# A minibinder on a LysM protein from Oceanithermus

The surface covered by the binder in this study was a patch of short helices and connecting loops on the LysM peptidoglycan-binding domain-containing protein of Oceanithermus sp., whose sequence here may represent a single domain. All structures and binding outcomes were computed from models, and none was measured.

Target sequence: MKTFALGVLLVLGGALAGSYRVQPGDTLWRIAVSHDVDLTVLLLLNPEAAGGLKAGTELRLPERHRVAKGETLWRIARRYGTDVATLKRLNGLQSDALAVGQELWVPPAPAASASLCRPLRRFR

Starting binder, 77 residues: DDELFERIARRLRRNVGQDNRGAFRELGRAFERDPRRARRVARELAEEFEEDVDDSDDPAQVRLHIAQLRAMIDEPA

Folding the sequences together gives this model.
């Protein structure tokens, strides 16, 4: 079914988590490449992985947010449950200036896009 | 080339605990070019940074750089 992202990101409806369960043989570099995410951002979101990656660990995957007209870092930070300083660190930003259509790395949204209250059982 | 890897290593050392994203991007490209030498450089830097991490001004940021170097060495889970 083309409506499902098989593998680590299986369902786009509802309880889609911005997470990935580490499989035996994974490396952080390979996970970052395969999910098309920046390795530094992945490590910043998952500081426990800094001591070594363990199979069965759940990693928070960063998301991309496209800047809309009139959006500010502050509004984006509130939307994703973080702060401006974190967004600037994740994206290597030196100022608060944003361009419309600019893509930013953001942490996975807390309550609006993931059902963290339920067990994260993914059907294949 | 030896000069390329020495320049990358010097940049990583100079900026340890700070914004080192550019230097890590260069190292990542070097892994595609000469993975054996790039891995050796990353291992040496990680060991070097581990010796001084607890005495650094920002140990958490230094640990992030160490973790990134370790991840690039390709240590499987």
């Amino acid at each position: 079914m083309k409506t499902f992202a098989l593998g680590v990101l299986l369902v786009l409806g509802g309880a889609l988590a911005g997470s990935y369960r580490v499989q035996p043989g994974d490396t952080l570099w390979r996970i970052a490449v395969s999910h098309d995410v920046d390795l530094t951002v992945l490590l910043l979101l998952n500081p426990e992985a800094a001591g070594g990656l363990k199979a069965g660990t759940e990693l928070r995957l960063p998301e991309r947010h496209r800047v809309a007209k009139g959006e500010t870092l502050w509004r984006i930070a509130r939307r994703y449950g973080t702060d401006v300083a974190t967004l600037k660190r994740l994206n290597g930003l030196q100022s608060d200036a944003l361009a419309v259509g600019q893509e930013l790395w953001v942490p996975p949204a807390p309550a609006a896009s993931a059902s963290l209250c339920r067990p994260l059982r993914r059907f294949r | 080339d030896d000069e390329l890897f020495e320049r990358i290593a010097r940049r990583l050392r100079r900026n340890v605990g700070q914004d080192n994203r550019g230097a890590f991007r260069e190292l990542g490209r070097a892994f595609e070019r000469d993975p054996r030498r790039a891995r050796r450089v990353a291992r040496e830097l990680a060991e070097e940074f581990e010796e001084d991490v607890d005495d650094s001004d920002d140990p958490a940021q230094v640990r992030l750089h160490i973790a990134q170097l370790r991840a690039m060495i390709d240590e499987p889970a």

On the target, the helices presented Leu28, Trp29, Leu39, Thr40, Leu43 and Leu44, with Asp38 nearby. Loops at Gly25–Thr27 and Gly52–Ala55 and the stretch Arg89–Gly92 completed the patch.

The starting binder could not be placed on the target with confidence. Each variant was made from the best design so far, called the parent sequence, and compared with it. All mutations were in the binder.

## p.Gln18Arg + p.Pro76Ala

The p.Gln18Arg + p.Pro76Ala variant was predicted to be a weaker binder than the parent sequence. It added a positive charge to one loop and removed a rigid proline from the C-terminal tail. Neither design had a reliable pose, so no contact could explain the difference.

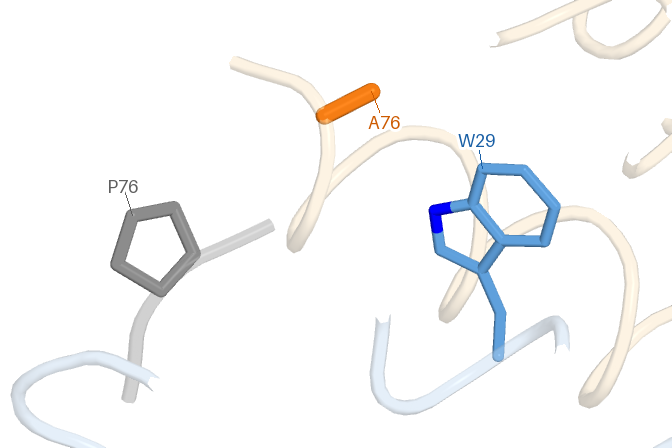
The p.Pro76Ala site near target Trp29, with the old binder laid onto the new pose, the old side chain in gray, the new in orange and target residues in blue. Each close-up shows one of several predicted models, with close polar atoms joined by dashes; a bond that most other predictions lack is treated as absent in the text.

## p.Gln68Asp

Following p.Gln68Asp, the target was expected to be bound less well. A neutral amide in helix 4 became a shorter, charged carboxylate, which is costly to bury, but the binder's placement remained too uncertain to test that explanation.

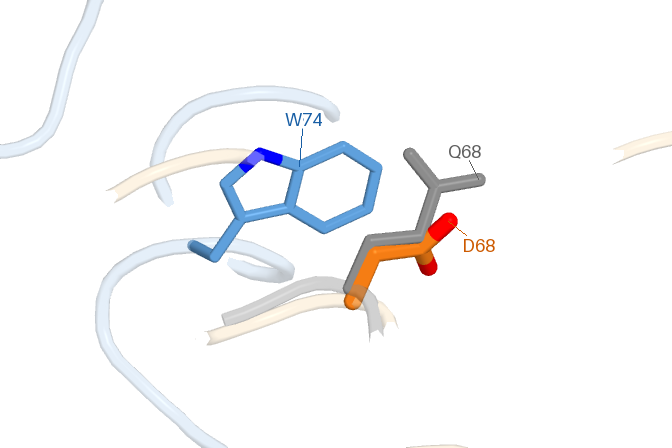
The p.Gln68Asp site near target Trp74, with the old binder laid onto the new pose.

## p.Arg21Gln + p.Pro76Ala

Predicted binding after p.Arg21Gln + p.Pro76Ala was weaker. Helix 2 lost a positive charge and the tail again lost its proline. With no dependable pose, the two effects could not be separated.

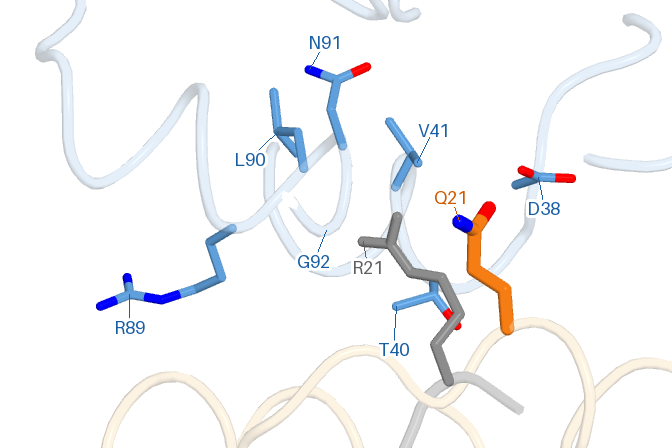
The p.Arg21Gln site with target Asp38, Thr40, Val41 and Arg89–Gly92.

## p.Asp74Gln + p.Ala77His

As for p.Asp74Gln + p.Ala77His, the binder ended up binding worse in the model. The tail lost an acidic side chain and gained a bulky terminal ring. Once more, no credible interface emerged to show why.

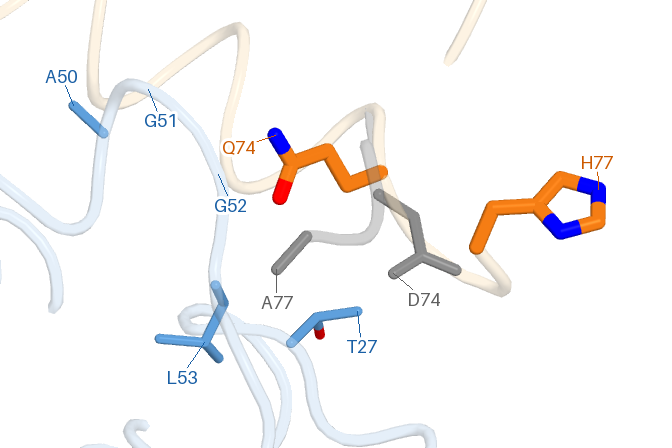
The p.Asp74Gln and p.Ala77His sites with target Thr27 and Ala50–Leu53, the old binder laid onto the new pose.

## p.Ala71Leu + p.Ala77Phe

With p.Ala71Leu + p.Ala77Phe introduced, computed affinity fell. Larger hydrophobic residues replaced alanines in helix 4 and at the C terminus without settling the binder on the target. The starting design remained the parent sequence.

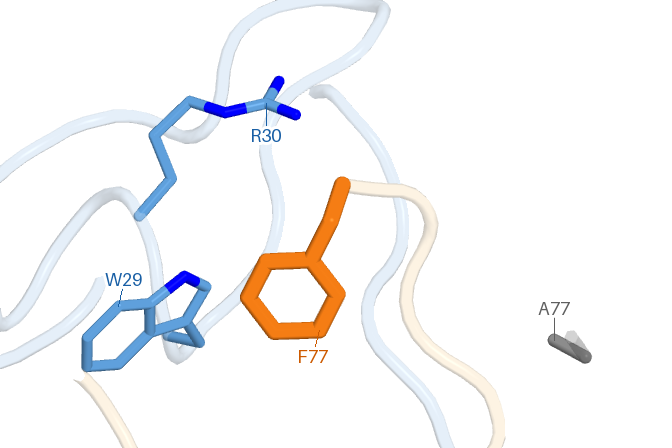
The p.Ala77Phe site near target Trp29 and Arg30, with the old binder laid onto the new pose.

## p.Gln68Asn + p.Asp74Glu

For p.Gln68Asn + p.Asp74Glu, the prediction was better binding, and a defined pose appeared. Binder Asn68, in helix 4, hydrogen-bonded to target Thr40 and lay against Leu39, Thr40 and Leu43. In the tail, Glu74 rested on target Gly52 and hydrogen-bonded to the backbone of Leu53.

A short, neutral amide plausibly suited a hydroxyl flanked by leucines better than the longer glutamine or charged aspartate had. Glutamate's extra methylene may have helped it reach the loop. Neither mutation was isolated, and both were carried forward.

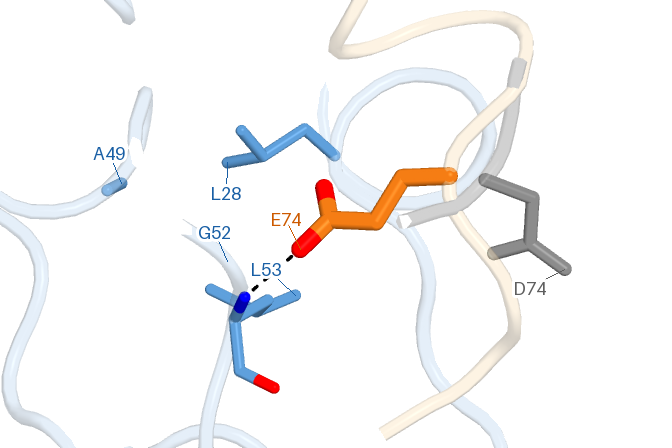
The p.Asp74Glu site with target Leu28, Ala49, Gly52 and Leu53, the old binder laid onto the new pose.

## p.Glu32Gly

The p.Glu32Gly variant was predicted to be neither appreciably stronger nor weaker than the parent sequence. Glu32, in helix 2, had no lasting target contact, and glycine only grazed target Trp29. Binder Arg21 left target Asp38 to touch Asn91 and hydrogen-bond to the backbones of Arg89 and Leu90. That exchange brought no evident net benefit, and the mutation was not kept.

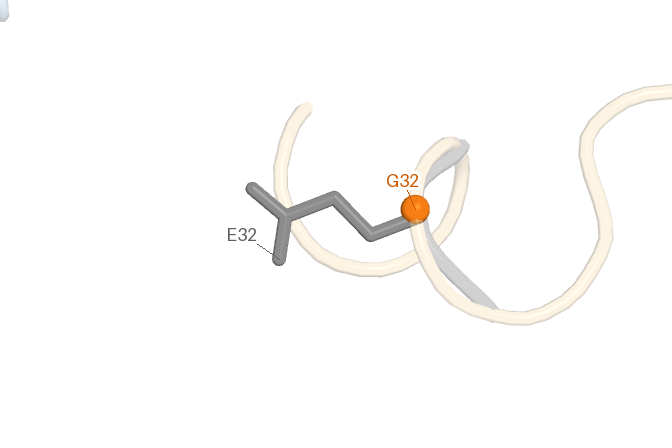
The p.Glu32Gly site, with the old binder laid onto the new pose and no target residue close enough to draw.

## p.Leu64Met

Following p.Leu64Met, the target was expected to be bound less well. Leu64, in helix 4, had sat against target Thr40 and Leu44, whereas the methionine variant had no reliable pose. Since hydrophobicity was largely preserved, shape probably mattered: branched leucine may have fitted where a longer, more flexible chain did not.

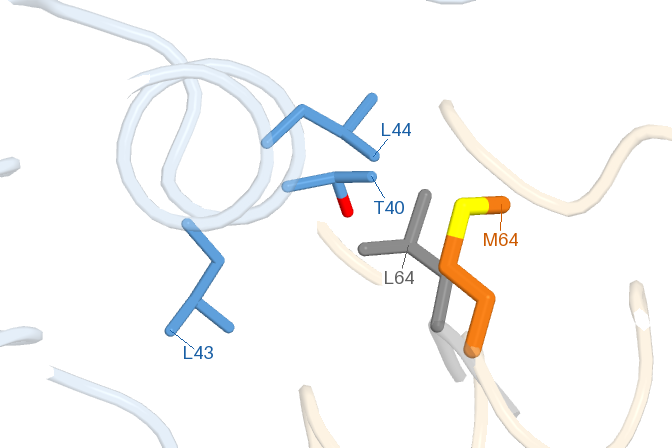
The p.Leu64Met site with target Thr40, Leu43 and Leu44.

## p.Glu75Leu + p.Ala77Gly

Modelled binding after p.Glu75Leu + p.Ala77Gly was weaker, and the pose became uncertain. Binder Glu75 had merely brushed target Thr27, but Ala77 had formed backbone-to-backbone hydrogen bonds with Gly25 and Asp26 and touched Leu53. Glycine could make the same bonds in principle, yet its flexibility and missing methyl group may have loosened the tail. An effect of Leu75 could not be excluded.

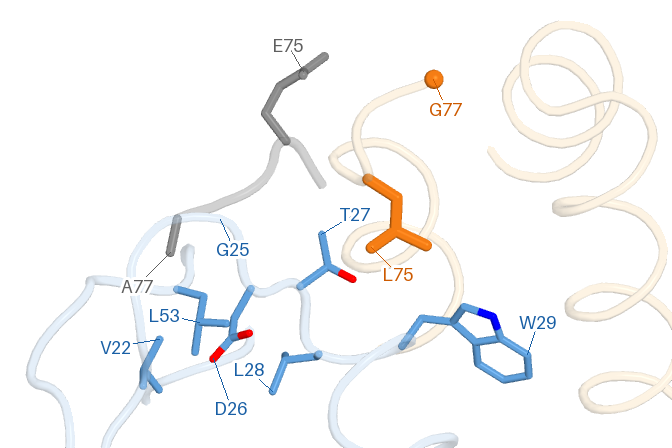
The p.Glu75Leu and p.Ala77Gly sites with target Gly25–Trp29 and Leu53, the variant laid onto the earlier design's pose.

## p.Phe31Leu + p.Asp52Leu

As for p.Phe31Leu + p.Asp52Leu, the binder ended up binding better in the model. In helix 2, Leu31 packed against target Trp29, where phenylalanine had made no persistent contact; the smaller aliphatic group may have fitted the indole ring more easily. Binder position 52, in helix 3, stayed clear of the target, while Arg21 gained contact with target Asn91 and a hydrogen bond to the Leu90 backbone. The gain could not be assigned to either mutation alone, and both entered the parent sequence.

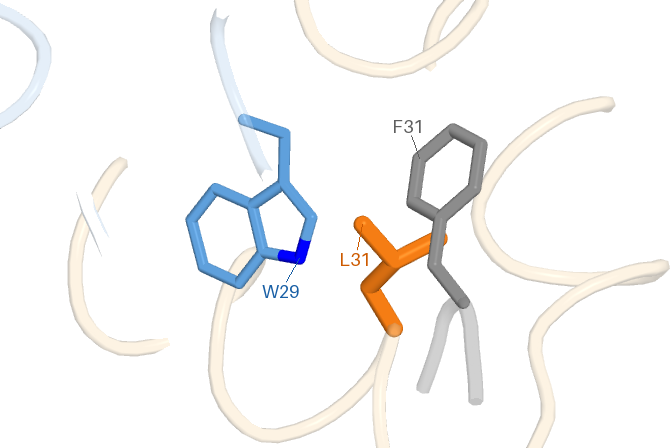
The p.Phe31Leu site with target Trp29.

## p.Arg21Asp + p.Glu74Gln

With p.Arg21Asp + p.Glu74Gln introduced, predicted affinity fell sharply and no reliable pose remained. Binder Arg21 had formed a salt bridge with target Asp38, besides its contacts with Leu90 and Asn91. Aspartate lacked that reach and would have brought like charges together. Binder Glu74 had lain on target Gly52 and Leu53, hydrogen-bonding to the latter's backbone, and a neutral amide may have been a poorer partner there. Either change could have contributed.

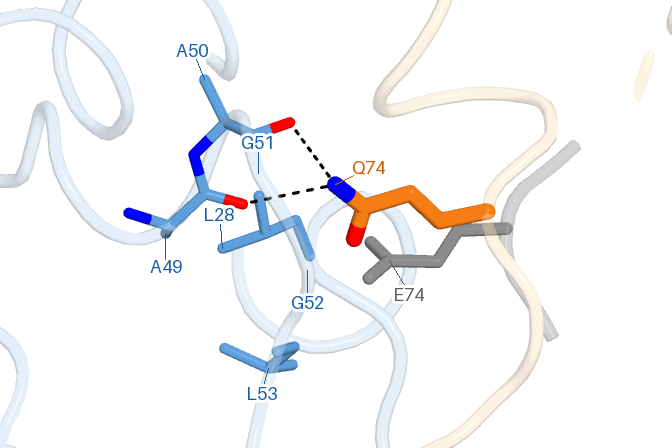
The p.Glu74Gln site with target Leu28 and Ala49–Leu53.

## p.Ala71Leu + p.Ala77Ser

For p.Ala71Leu + p.Ala77Ser, the prediction was much worse binding, without a trustworthy pose. Binder Ala71 had fitted against target Leu28 and Leu39, where leucine may have been too large. Ala77 had bonded to the backbone of target Gly25 and Asp26 while lying against Leu53, Lys54 and Ala55. A snug, nonpolar fit for its methyl group would be consistent with the losses accompanying serine, glycine, histidine and phenylalanine, although none was tested alone.

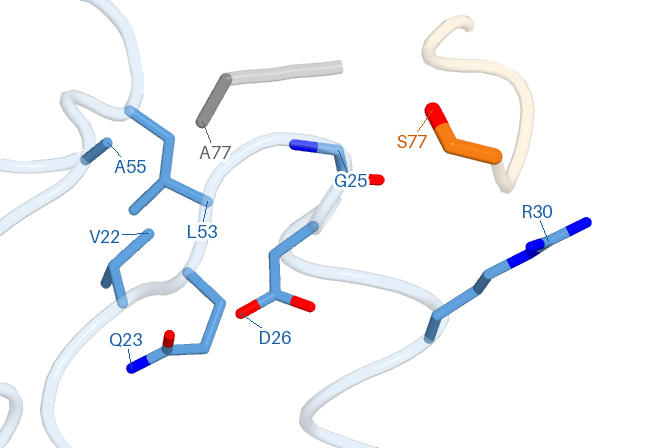
The p.Ala77Ser site with target residues including Gly25, Asp26, Leu53 and Ala55, the variant laid onto the earlier design's pose.

## p.Asn20Val + p.His65Asn

The p.Asn20Val + p.His65Asn variant was predicted to be the stronger binder. Neither loop position 20 nor position 65 in helix 4 made steady contact with the target, before or after. Binder Asn68 picked up packing against target Thr40 and lost it against Leu39, a shift that did not clearly explain the gain. Both mutations were retained.

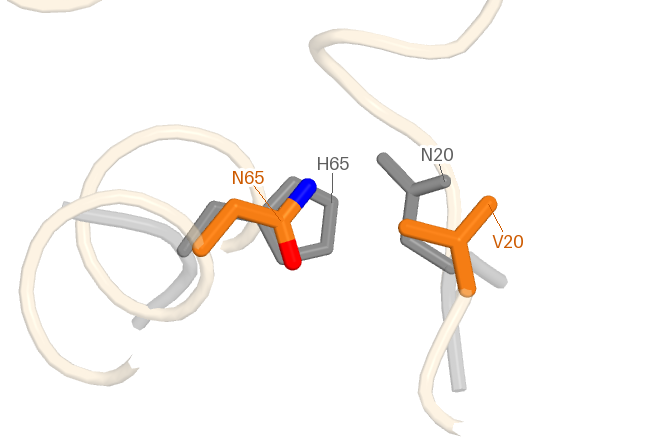
The p.Asn20Val and p.His65Asn sites, with no target residue close enough to draw.

## p.Met72Phe

Following p.Met72Phe, the target was expected to be bound better. In helix 4, methionine had touched only target Leu39; phenylalanine kept that contact and also reached Trp29. Binder Asn68 regained its contact with Leu39. The broad, rigid ring probably covered the hydrophobic surface between tryptophan and leucine more fully. This single mutation accounted for the gain and joined the parent sequence.

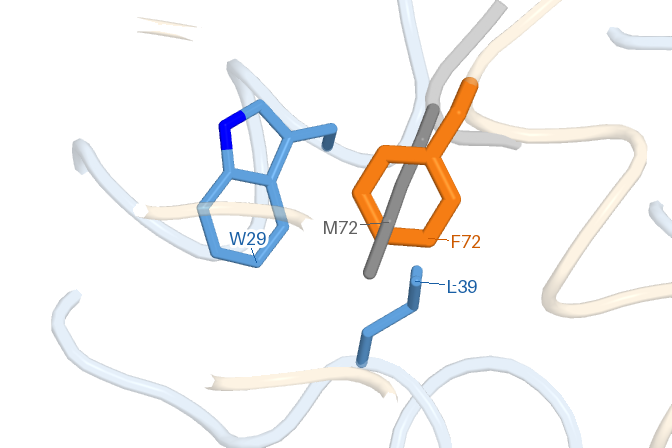
The p.Met72Phe site with target Trp29 and Leu39.

## p.Asp1Ser + p.Val16Lys

Computed binding after p.Asp1Ser + p.Val16Lys was far weaker. Neither the N-terminal residue nor loop position 16 engaged the target in either design, so contacts offered no explanation. The pair made the binder more positive and replaced a hydrophobic side chain, which might have disturbed its own fold.

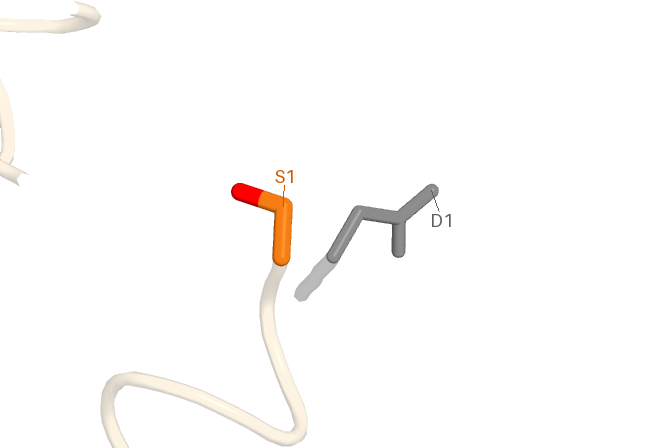
The p.Asp1Ser site, with no target residue close enough to draw.

## p.Asp19Leu + p.Gly28Ile

As for p.Asp19Leu + p.Gly28Ile, the binder ended up binding much worse in the model and lost its defined pose. Binder Asp19, in a loop, had only skimmed target Gly92, and Gly28, in helix 2, had just reached Trp29. A light contact from glycine need not mean spare room, and isoleucine may have crowded the indole. The loop mutation could also have contributed.

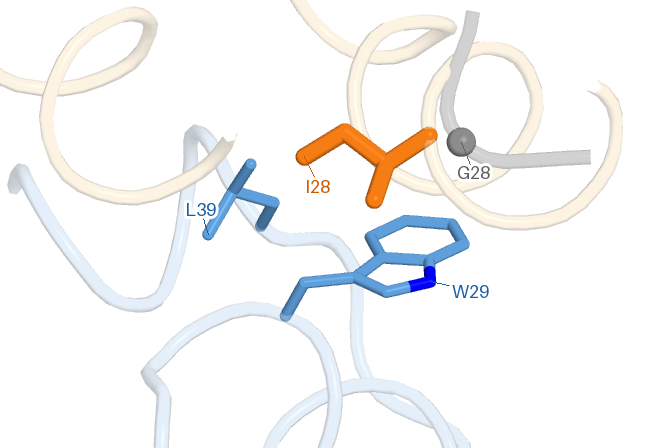
The p.Gly28Ile site with target Trp29 and Leu39, the variant laid onto the earlier design's pose.

## p.Asp1Ser + p.Ala23Leu

With p.Asp1Ser + p.Ala23Leu introduced, predicted affinity rose, and both mutations were kept. Neither the N terminus nor position 23 in helix 2 held a target contact before or after, so any benefit was presumably indirect. Because Ser1 was tolerated here, Lys16 became the likelier cause of the earlier loss with p.Asp1Ser + p.Val16Lys.

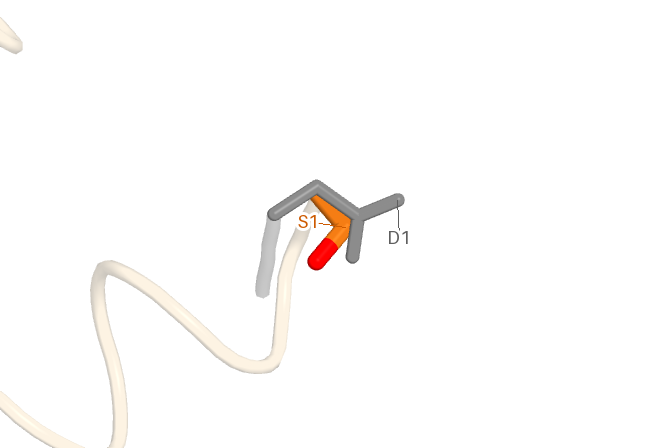
The p.Asp1Ser site, shown without target residues because none lay close enough.

## The resulting design

The best design overall carried p.Asp1Ser + p.Asn20Val + p.Ala23Leu + p.Phe31Leu + p.Asp52Leu + p.His65Asn + p.Gln68Asn + p.Met72Phe + p.Asp74Glu. It was predicted to bind far better than the starting design, through a confidently modelled interface.

Final binder: SDELFERIARRLRRNVGQDVRGLFRELGRALERDPRRARRVARELAEEFEELVDDSDDPAQVRLNIANLRAFIEEPA

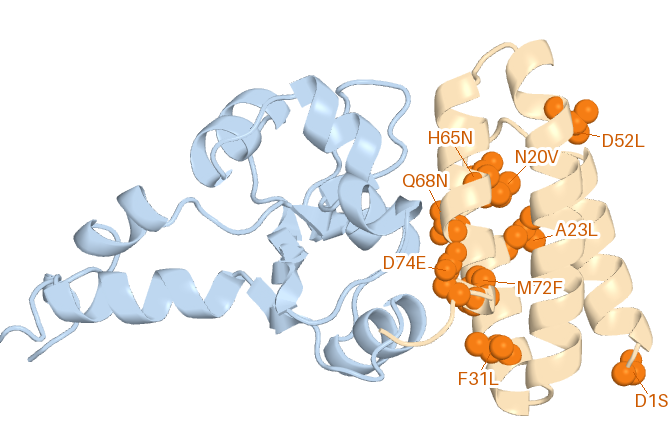
The whole final complex, with the target in pale blue, the binder in pale orange and side chains that differ from the start as orange spheres.

## What the predictions favored on this target

The predictions favored a closely fitted, mostly nonpolar face on binder helix 4. Branched Leu64 met target Thr40 and Leu44, while small alanines at 67 and 71 met Leu43 and Ala50, and Leu28 and Leu39, respectively. Neutral Asn68 hydrogen-bonded to Thr40. Aromatic Phe72, the one gain traced to a single mutation, spanned Trp29 and Leu39, and Leu31 also covered Trp29 from helix 2.

Long, basic side chains suited the polar edge. In the final model, binder Arg25 held the salt bridge to target Asp38, while Arg21 lay on Thr40 and hydrogen-bonded to the backbones of Arg89 and Leu90. In the tail, binder Pro76 rested on target Gly25 and Thr27, and Ala77 paired its backbone with Gly25 and Asp26 while packing against Leu53–Ala55. Glu74 arrived with the first defined pose but was not among the final contacts.

The predictions disfavored methionine at binder position 64 and aspartate at 68. On the less certain evidence of paired mutations, they also argued against bulk at 28 or 71, lysine at 16, and replacing Arg21, Pro76 or Ala77.